The target is a bacterial DUF4258 domain-containing protein.

Target sequence: MKLKYTEHLENRLKLRKIDHDLPGKIFEQANEVYYDDETKYYVAIMEVNLYNKKRDVMVAFDYEDDIVKLLTIHPLKEGQKENRVRNGRWRKA

Starting nanobody sequence: QLQLVESGGGLVQAGGSMRLSCAASRNVQLEVVGWHRQAPGKQRELVAKIFLESTKYADSVKGRFTISRDNTKNTVYLQMNSLKVEDTAVYYCAAEGVLTGVVYWGQGTQVTVSS

Computed backbone of the complex, before any changes:
Amino acid sequence: MKLKYTEHLENRLKLRKIDHDLPGKIFEQANEVYYDDETKYYVAIMEVNLYNKKRDVMVAFDYEDDIVKLLTIHPLKEGQKENRVRNGRWRKA
Amino acid sequence: QLQLVESGGGLVQAGGSMRLSCAASRNVQLEVVGWHRQAPGKQRELVAKIFLESTKYADSVKGRFTISRDNTKNTVYLQMNSLKVEDTAVYYCAAEGVLTGVVYWGQGTQVTVSS
Repeated sequence: MKLKYTEHLENRLKLRKIDHDLPGKIFEQANEVYYDDETKYYVAIMEVNLYNKKRDVMVAFDYEDDIVKLLTIHPLKEGQKENRVRNGRWRKA
Repeated sequence: QLQLVESGGGLVQAGGSMRLSCAASRNVQLEVVGWHRQAPGKQRELVAKIFLESTKYADSVKGRFTISRDNTKNTVYLQMNSLKVEDTAVYYCAAEGVLTGVVYWGQGTQVTVSS
């Protein structure tokens, strides 16, 4: 099994000044994993220090042919996770 | 840092069934969790593995064994049906970090299939 960053994720990390290791850390250590019915990707979520605040940060990923691809990373706004779960967009994986 | 404890092994008649459990000390939902076995005088071999909704099996066990997980219990199961004498082995649970490649092993549980 291999883990890869997409070019989009690499560019987003540079553009948003996010530590290159953070997406991998979130993937490895997340305790919350959802399937996103809108994008058809999985999301891993962990509370981390980002921009000098503790916040929930999600990493979207997919899995095919023994490769995990980390696709993008986003901090979540307060209540955003709960709203997506409540409305059925994110279901437990 | 991760502990895996297998249970459910023992003696069973050929044609019988048995379920193995692998209890993890933490969430392993995003790790590759698998069952391996080692028969006397043989190399340890992969039996089945699971990652998210994806499962894979050794050809020798397809249609007879089923791997599954219960993430609320941090537990991975191996349901073994239609057991054969050649399934006799020590069965090991393993969890592999996708990013790190680090593999944690359990202590193993003996499965003995008698004719």

Nothing here is measured in a lab: every structure and every outcome is a computer prediction.

The first design makes the mutation L30R in the binder's CDR1 (numbering is sequential along each chain), and the predicted strength of binding shrinks. Leu30 rests against the target's Phe27, Val33 and Phe61. Arginine keeps only Phe27 and adds a hydrogen bond to the backbone of target Ala30, probably a poor trade on so nonpolar a patch. The starting sequence remains the template, the best design so far, on which each mutation is made.

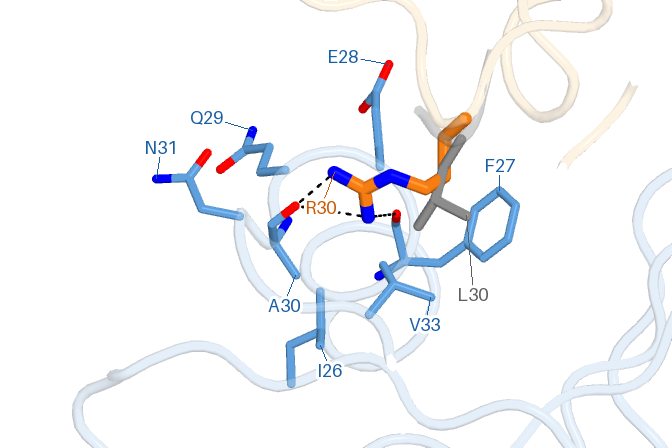
L30R near target Phe27, Ala30 and Val33, with the old side chain gray, the new one orange and target residues blue. Here and below, any dashes link polar atoms that lie close in one sampled model; a bond that most other predictions lack is treated as absent in the text.

In the model, V98I in CDR3 renders the binder less sticky toward the target. Isoleucine keeps valine's contacts with target Met1, Leu3, Phe27 and Val68 and adds Lys2, so the contacts do not explain the decline.

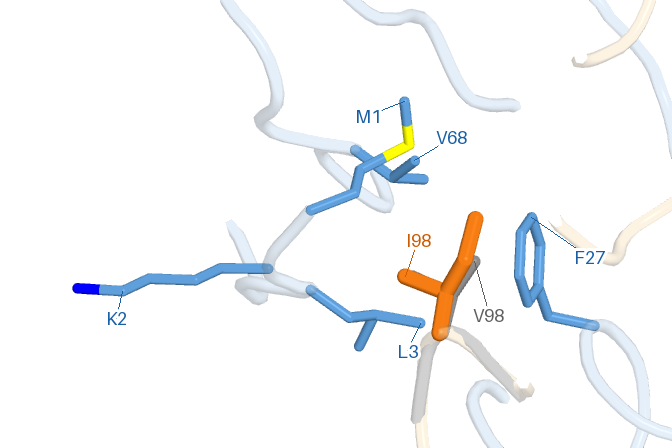
V98I with target Met1, Lys2, Leu3, Phe27 and Val68.

The computed outcome of L30I is a less stable complex. Isoleucine touches target Phe27 and Glu28 but gives up Val33 and Phe61. It is as nonpolar as leucine but branches closer to the backbone, which suggests that shape matters here.

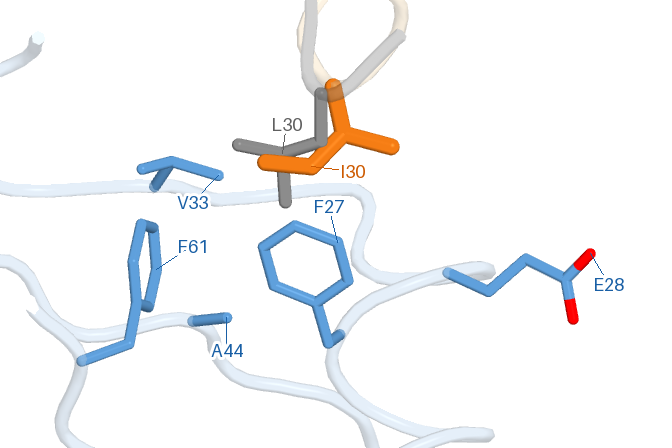
L30I with target Phe27, Glu28, Val33 and Phe61.

For the L30K variant, predicted affinity falls relative to the template. Lysine lies against target Phe27, Glu28 and Val33 and hydrogen-bonds to the Ala30 backbone. Like arginine and isoleucine, it misses target Phe61, so reaching that ring may be leucine's advantage.

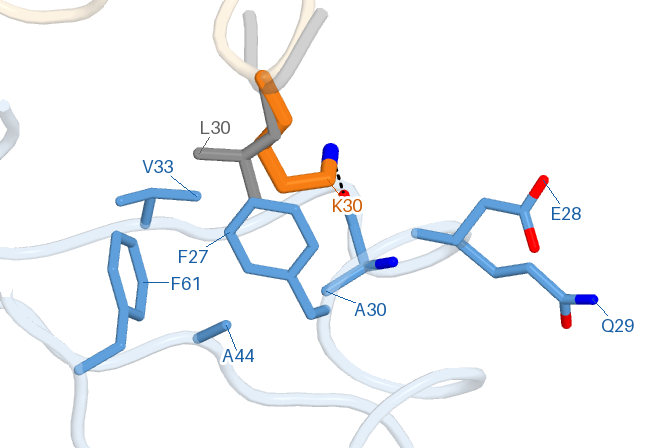
L30K with target Phe27, Glu28, Ala30, Val33 and Phe61.

With N27Y in CDR1, the expected strength of binding shrinks sharply. The binder's Asn27 only grazes target Asn31, and the tyrosine variant cannot be placed reliably on the target, leaving no contacts to explain the loss.

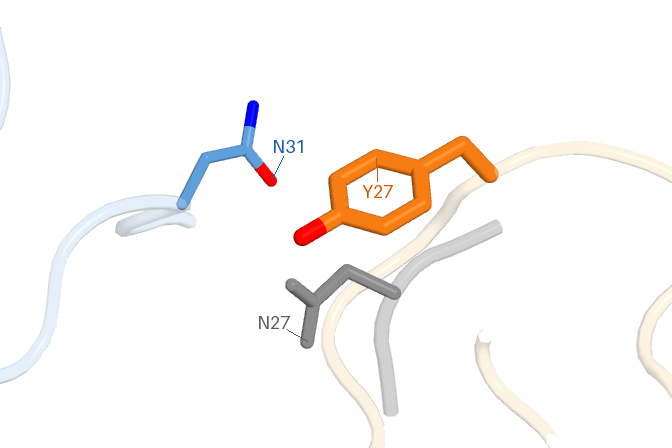
N27Y laid onto the template's pose, beside target Asn31.

Q29I, also in CDR1, is predicted to make the binder stickier. Glutamine and isoleucine both lean on target Val33, so the gain involves no new partner; a nonpolar side chain plausibly suits that valine better than an amide does. This design becomes the template.

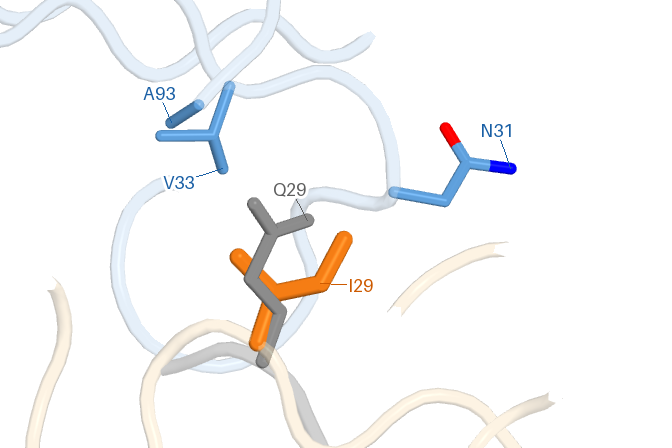
Q29I with target Asn31, Val33 and Ala93.

L52A in CDR2 greatly destabilizes the modelled complex. Leu52 sits among the target's aromatic Tyr42, Phe61 and Tyr63, and with alanine no dependable binding arrangement emerges. A lone methyl group is probably too small to cover those rings.

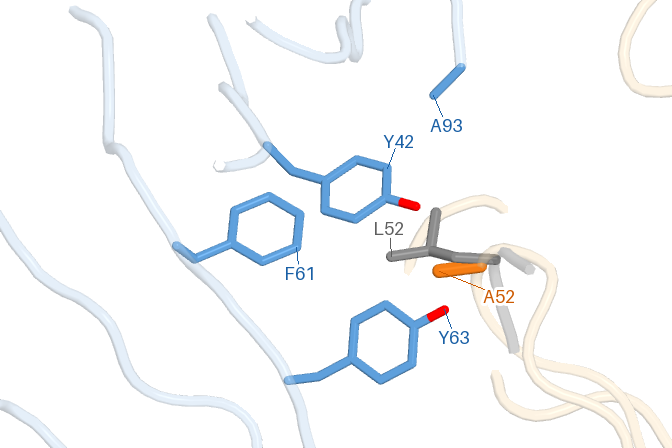
L52A laid onto the template's pose, with target Tyr42, Phe61 and Tyr63.

For the V98W variant, computed affinity drops below the template's. Tryptophan retains valine's partners, adds target Asp66 and Ile67, and forms a hydrogen bond from its backbone to target Glu28. Other contacts appear elsewhere, but the binder's Phe51 loses target Met1. The bulky ring may disturb its neighbors' fit; extra contacts do not guarantee improvement.

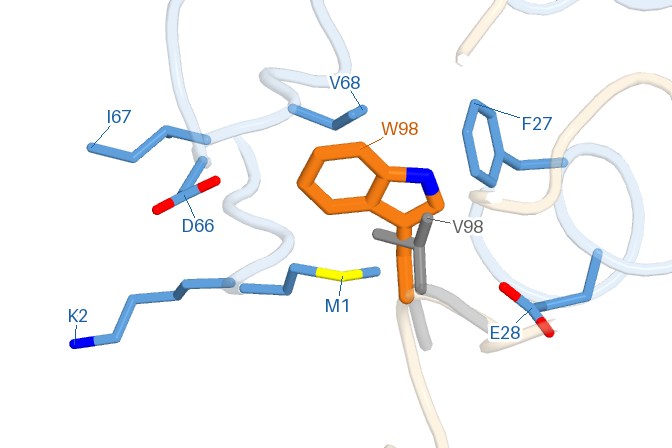
V98W with target Met1, Phe27, Glu28, Asp66, Ile67 and Val68.

With F51Y in CDR2, predicted binding strength shrinks steeply. Phe51 nestles against target Met1, Tyr63 and Val68, whereas the variant's placement is uncertain. Tyrosine adds only a hydroxyl, so this largely nonpolar site may lack either room or a hydrogen-bond partner for it.

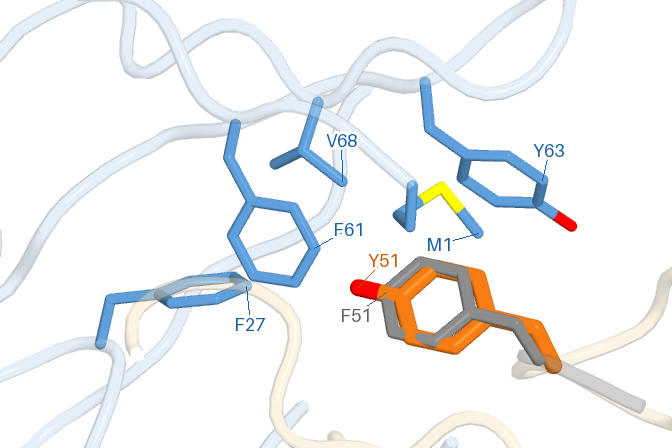
F51Y with target Met1, Phe27, Tyr63 and Val68.

E31F in CDR1 renders the modelled binder stickier toward the target. Glu31 has no consistent partner, while phenylalanine lies against target Glu28. The binder also gains hydrogen bonds from Arg26 to the target's Glu28 backbone and from Glu53 to target Tyr42, and its Ile29 reaches target Asn31. Added packing and the removal of a negative charge near Glu28 may both help. E31F joins Q29I in the template.

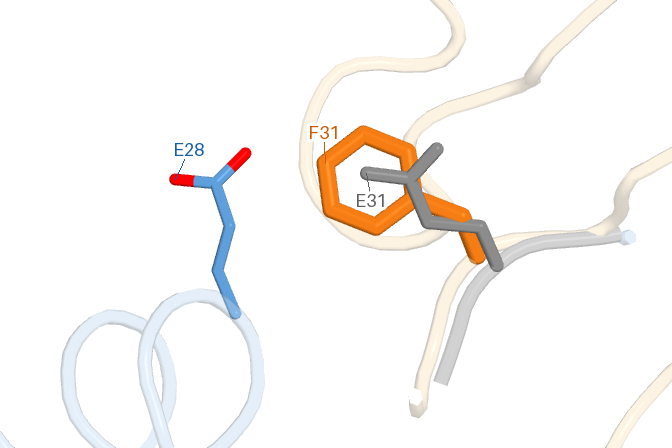
E31F beside target Glu28.

The predicted outcome of L99I in CDR3 is a destabilized complex. Isoleucine keeps leucine's contacts with target Leu3, Gly24 and Glu28 and adds Phe27, but the binder's Phe31 comes away from Glu28. The altered branching may shift the loops, though the contacts leave the cause unclear.

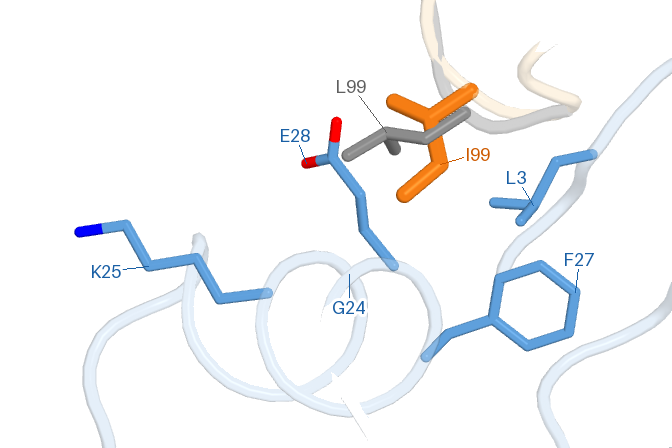
L99I with target Leu3, Gly24, Phe27 and Glu28.

For the F51V variant, expected affinity falls far below the template's. Valine holds target Tyr63 but loses Met1 and Val68, and the binder's Arg26 and Phe31 both let go of target Glu28. Together with F51Y, this suggests that the site needs a ring's reach without an added polar tip.

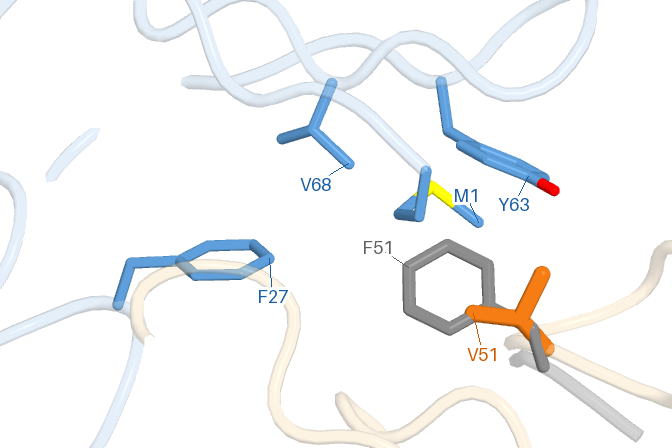
F51V with target Met1, Phe27, Tyr63 and Val68.

With E53Q in CDR2, computed binding strength persists at about the same level. Glu53 hydrogen-bonds to target Tyr42, which glutamine merely brushes, so that bond seems to contribute little. The template keeps glutamate.

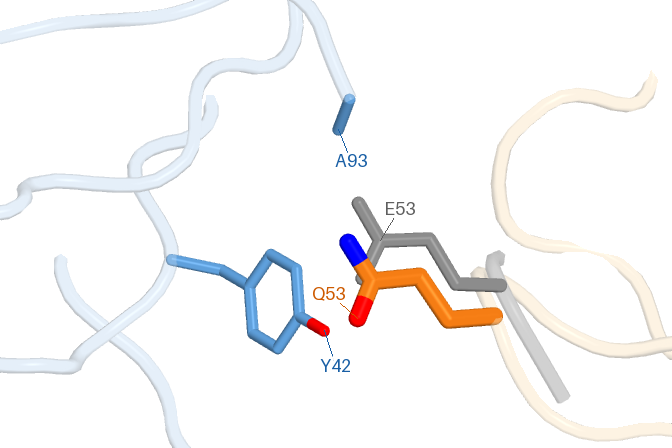
E53Q with target Tyr42 and Ala93.

V98I, now made alongside Q29I and E31F, is predicted to leave the binder about as sticky as before. Isoleucine again adds target Lys2 to valine's partners, while the binder's Phe31 loses target Glu28, a contact that is apparently not decisive alone. Valine stays.

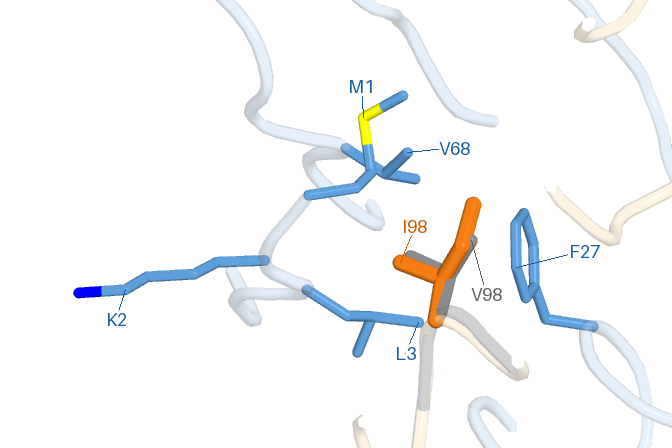
V98I with target Met1, Lys2, Leu3, Phe27 and Val68.

L99W stabilizes the modelled complex. Tryptophan preserves leucine's contacts with target Leu3, Gly24 and Glu28 and extends to Tyr5 and Asp21. The backbones of binder residues 98, 99 and 100 now hydrogen-bond to target Glu28, and binder Lys56 forms a salt bridge with target Asp66, although Ile29 loses target Asn31 and Val98 loses target Val68. The broad ring probably spans the target's strand and helix as neither leucine nor isoleucine can, settling CDR3 against Glu28. The mutation enters the template.

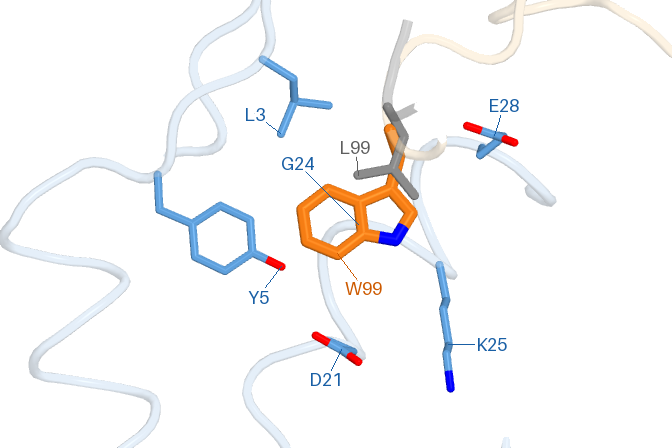
L99W with target Leu3, Tyr5, Asp21, Gly24 and Glu28.

For the G97E variant in CDR3, predicted affinity falls a long way. Gly97 hardly meets target Glu28, but glutamate presses against it, bringing like charges together. The binder's Phe31 and Val98 lose their hold on Glu28, and Phe51 leaves target Phe27. Repulsion and crowding likely outweigh a new salt bridge between binder Glu53 and target Arg91.

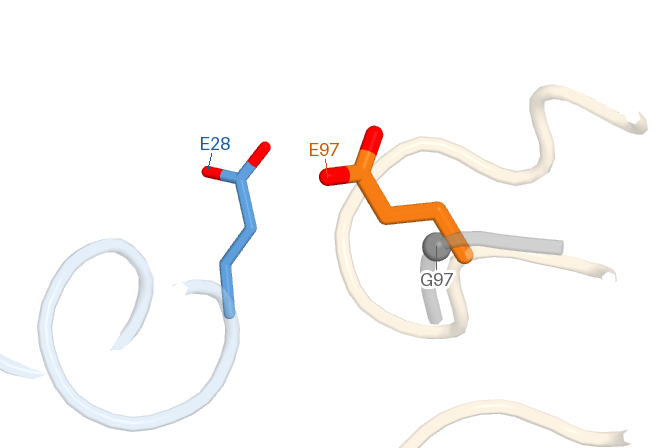
G97E beside target Glu28.

When V98I is made on the template carrying Trp99, expected binding strength holds roughly steady. Isoleucine keeps target Met1, Leu3 and the backbone hydrogen bond to Glu28, and adds Lys2 and Phe27. The extra methyl group brings no clear benefit and is not retained.

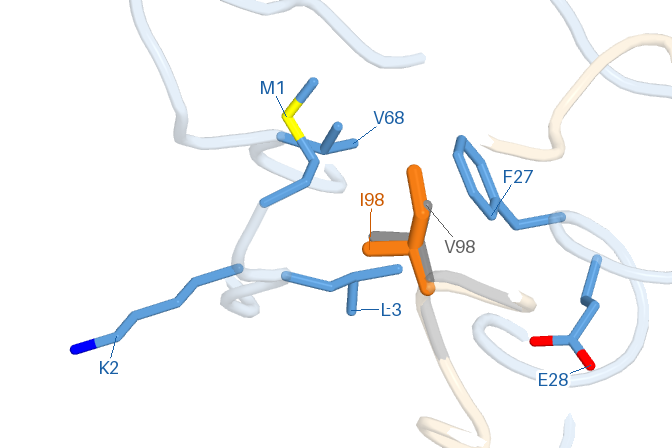
V98I with target Met1, Lys2, Leu3, Phe27 and Glu28.

In the prediction, N27H makes the binder neither noticeably more nor less sticky. Asparagine skims target Ala30 and Asn31, whereas histidine settles against Asn31, as does the binder's Ile29. Binder Arg26 loses its hydrogen bond to the target's Glu28 backbone, perhaps offsetting those gains. The template is unchanged.

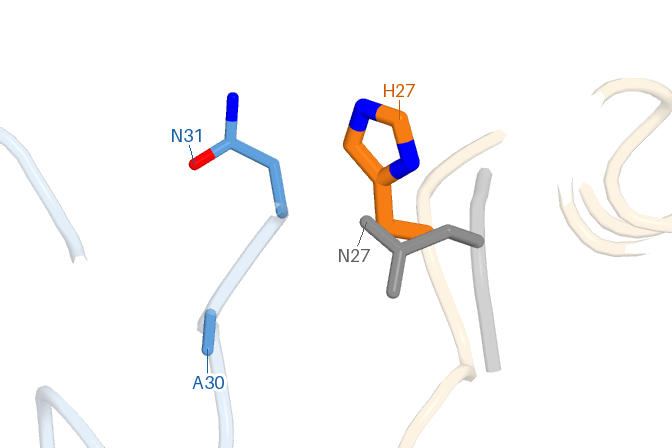
N27H with target Ala30 and Asn31.

The best design overall carries Q29I, E31F and L99W. It is predicted to bind far better than the start, and its interface is modelled with confidence.

Final sequence: QLQLVESGGGLVQAGGSMRLSCAASRNVILFVVGWHRQAPGKQRELVAKIFLESTKYADSVKGRFTISRDNTKNTVYLQMNSLKVEDTAVYYCAAEGVWTGVVYWGQGTQVTVSS

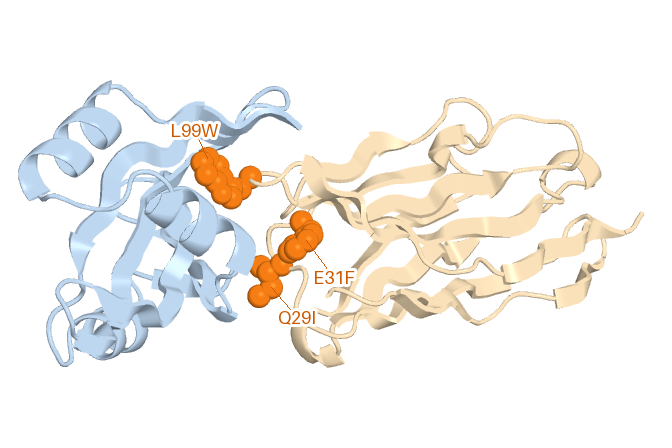
The whole final complex, with the target pale blue, the binder pale orange and the side chains changed by Q29I, E31F and L99W as orange spheres.

Against this target, the predictions favor a binder that covers the nonpolar surface with closely fitting side chains. In CDR1, that means isoleucine at 29 against target Val33, leucine at 30 reaching target Phe27, Val33 and Phe61, and phenylalanine rather than glutamate at 31. In CDR2, it means phenylalanine at 51 against target Met1, Phe27, Tyr63 and Val68, and leucine at 52 among the target's aromatic rings. In CDR3, they favor a compact aliphatic residue at 98 and tryptophan at 99, with the loop's backbone and Thr100 hydrogen-bonding to target Glu28.

The predictions tolerate histidine at binder position 27 and glutamine at 53. They disfavor a positive charge or altered branching at 30, tryptophan at 98 and isoleucine at 99. They weigh most heavily against shrinking 51 or 52, placing tyrosine at 27 or 51, and replacing Gly97 with a glutamate beside the target's Glu28.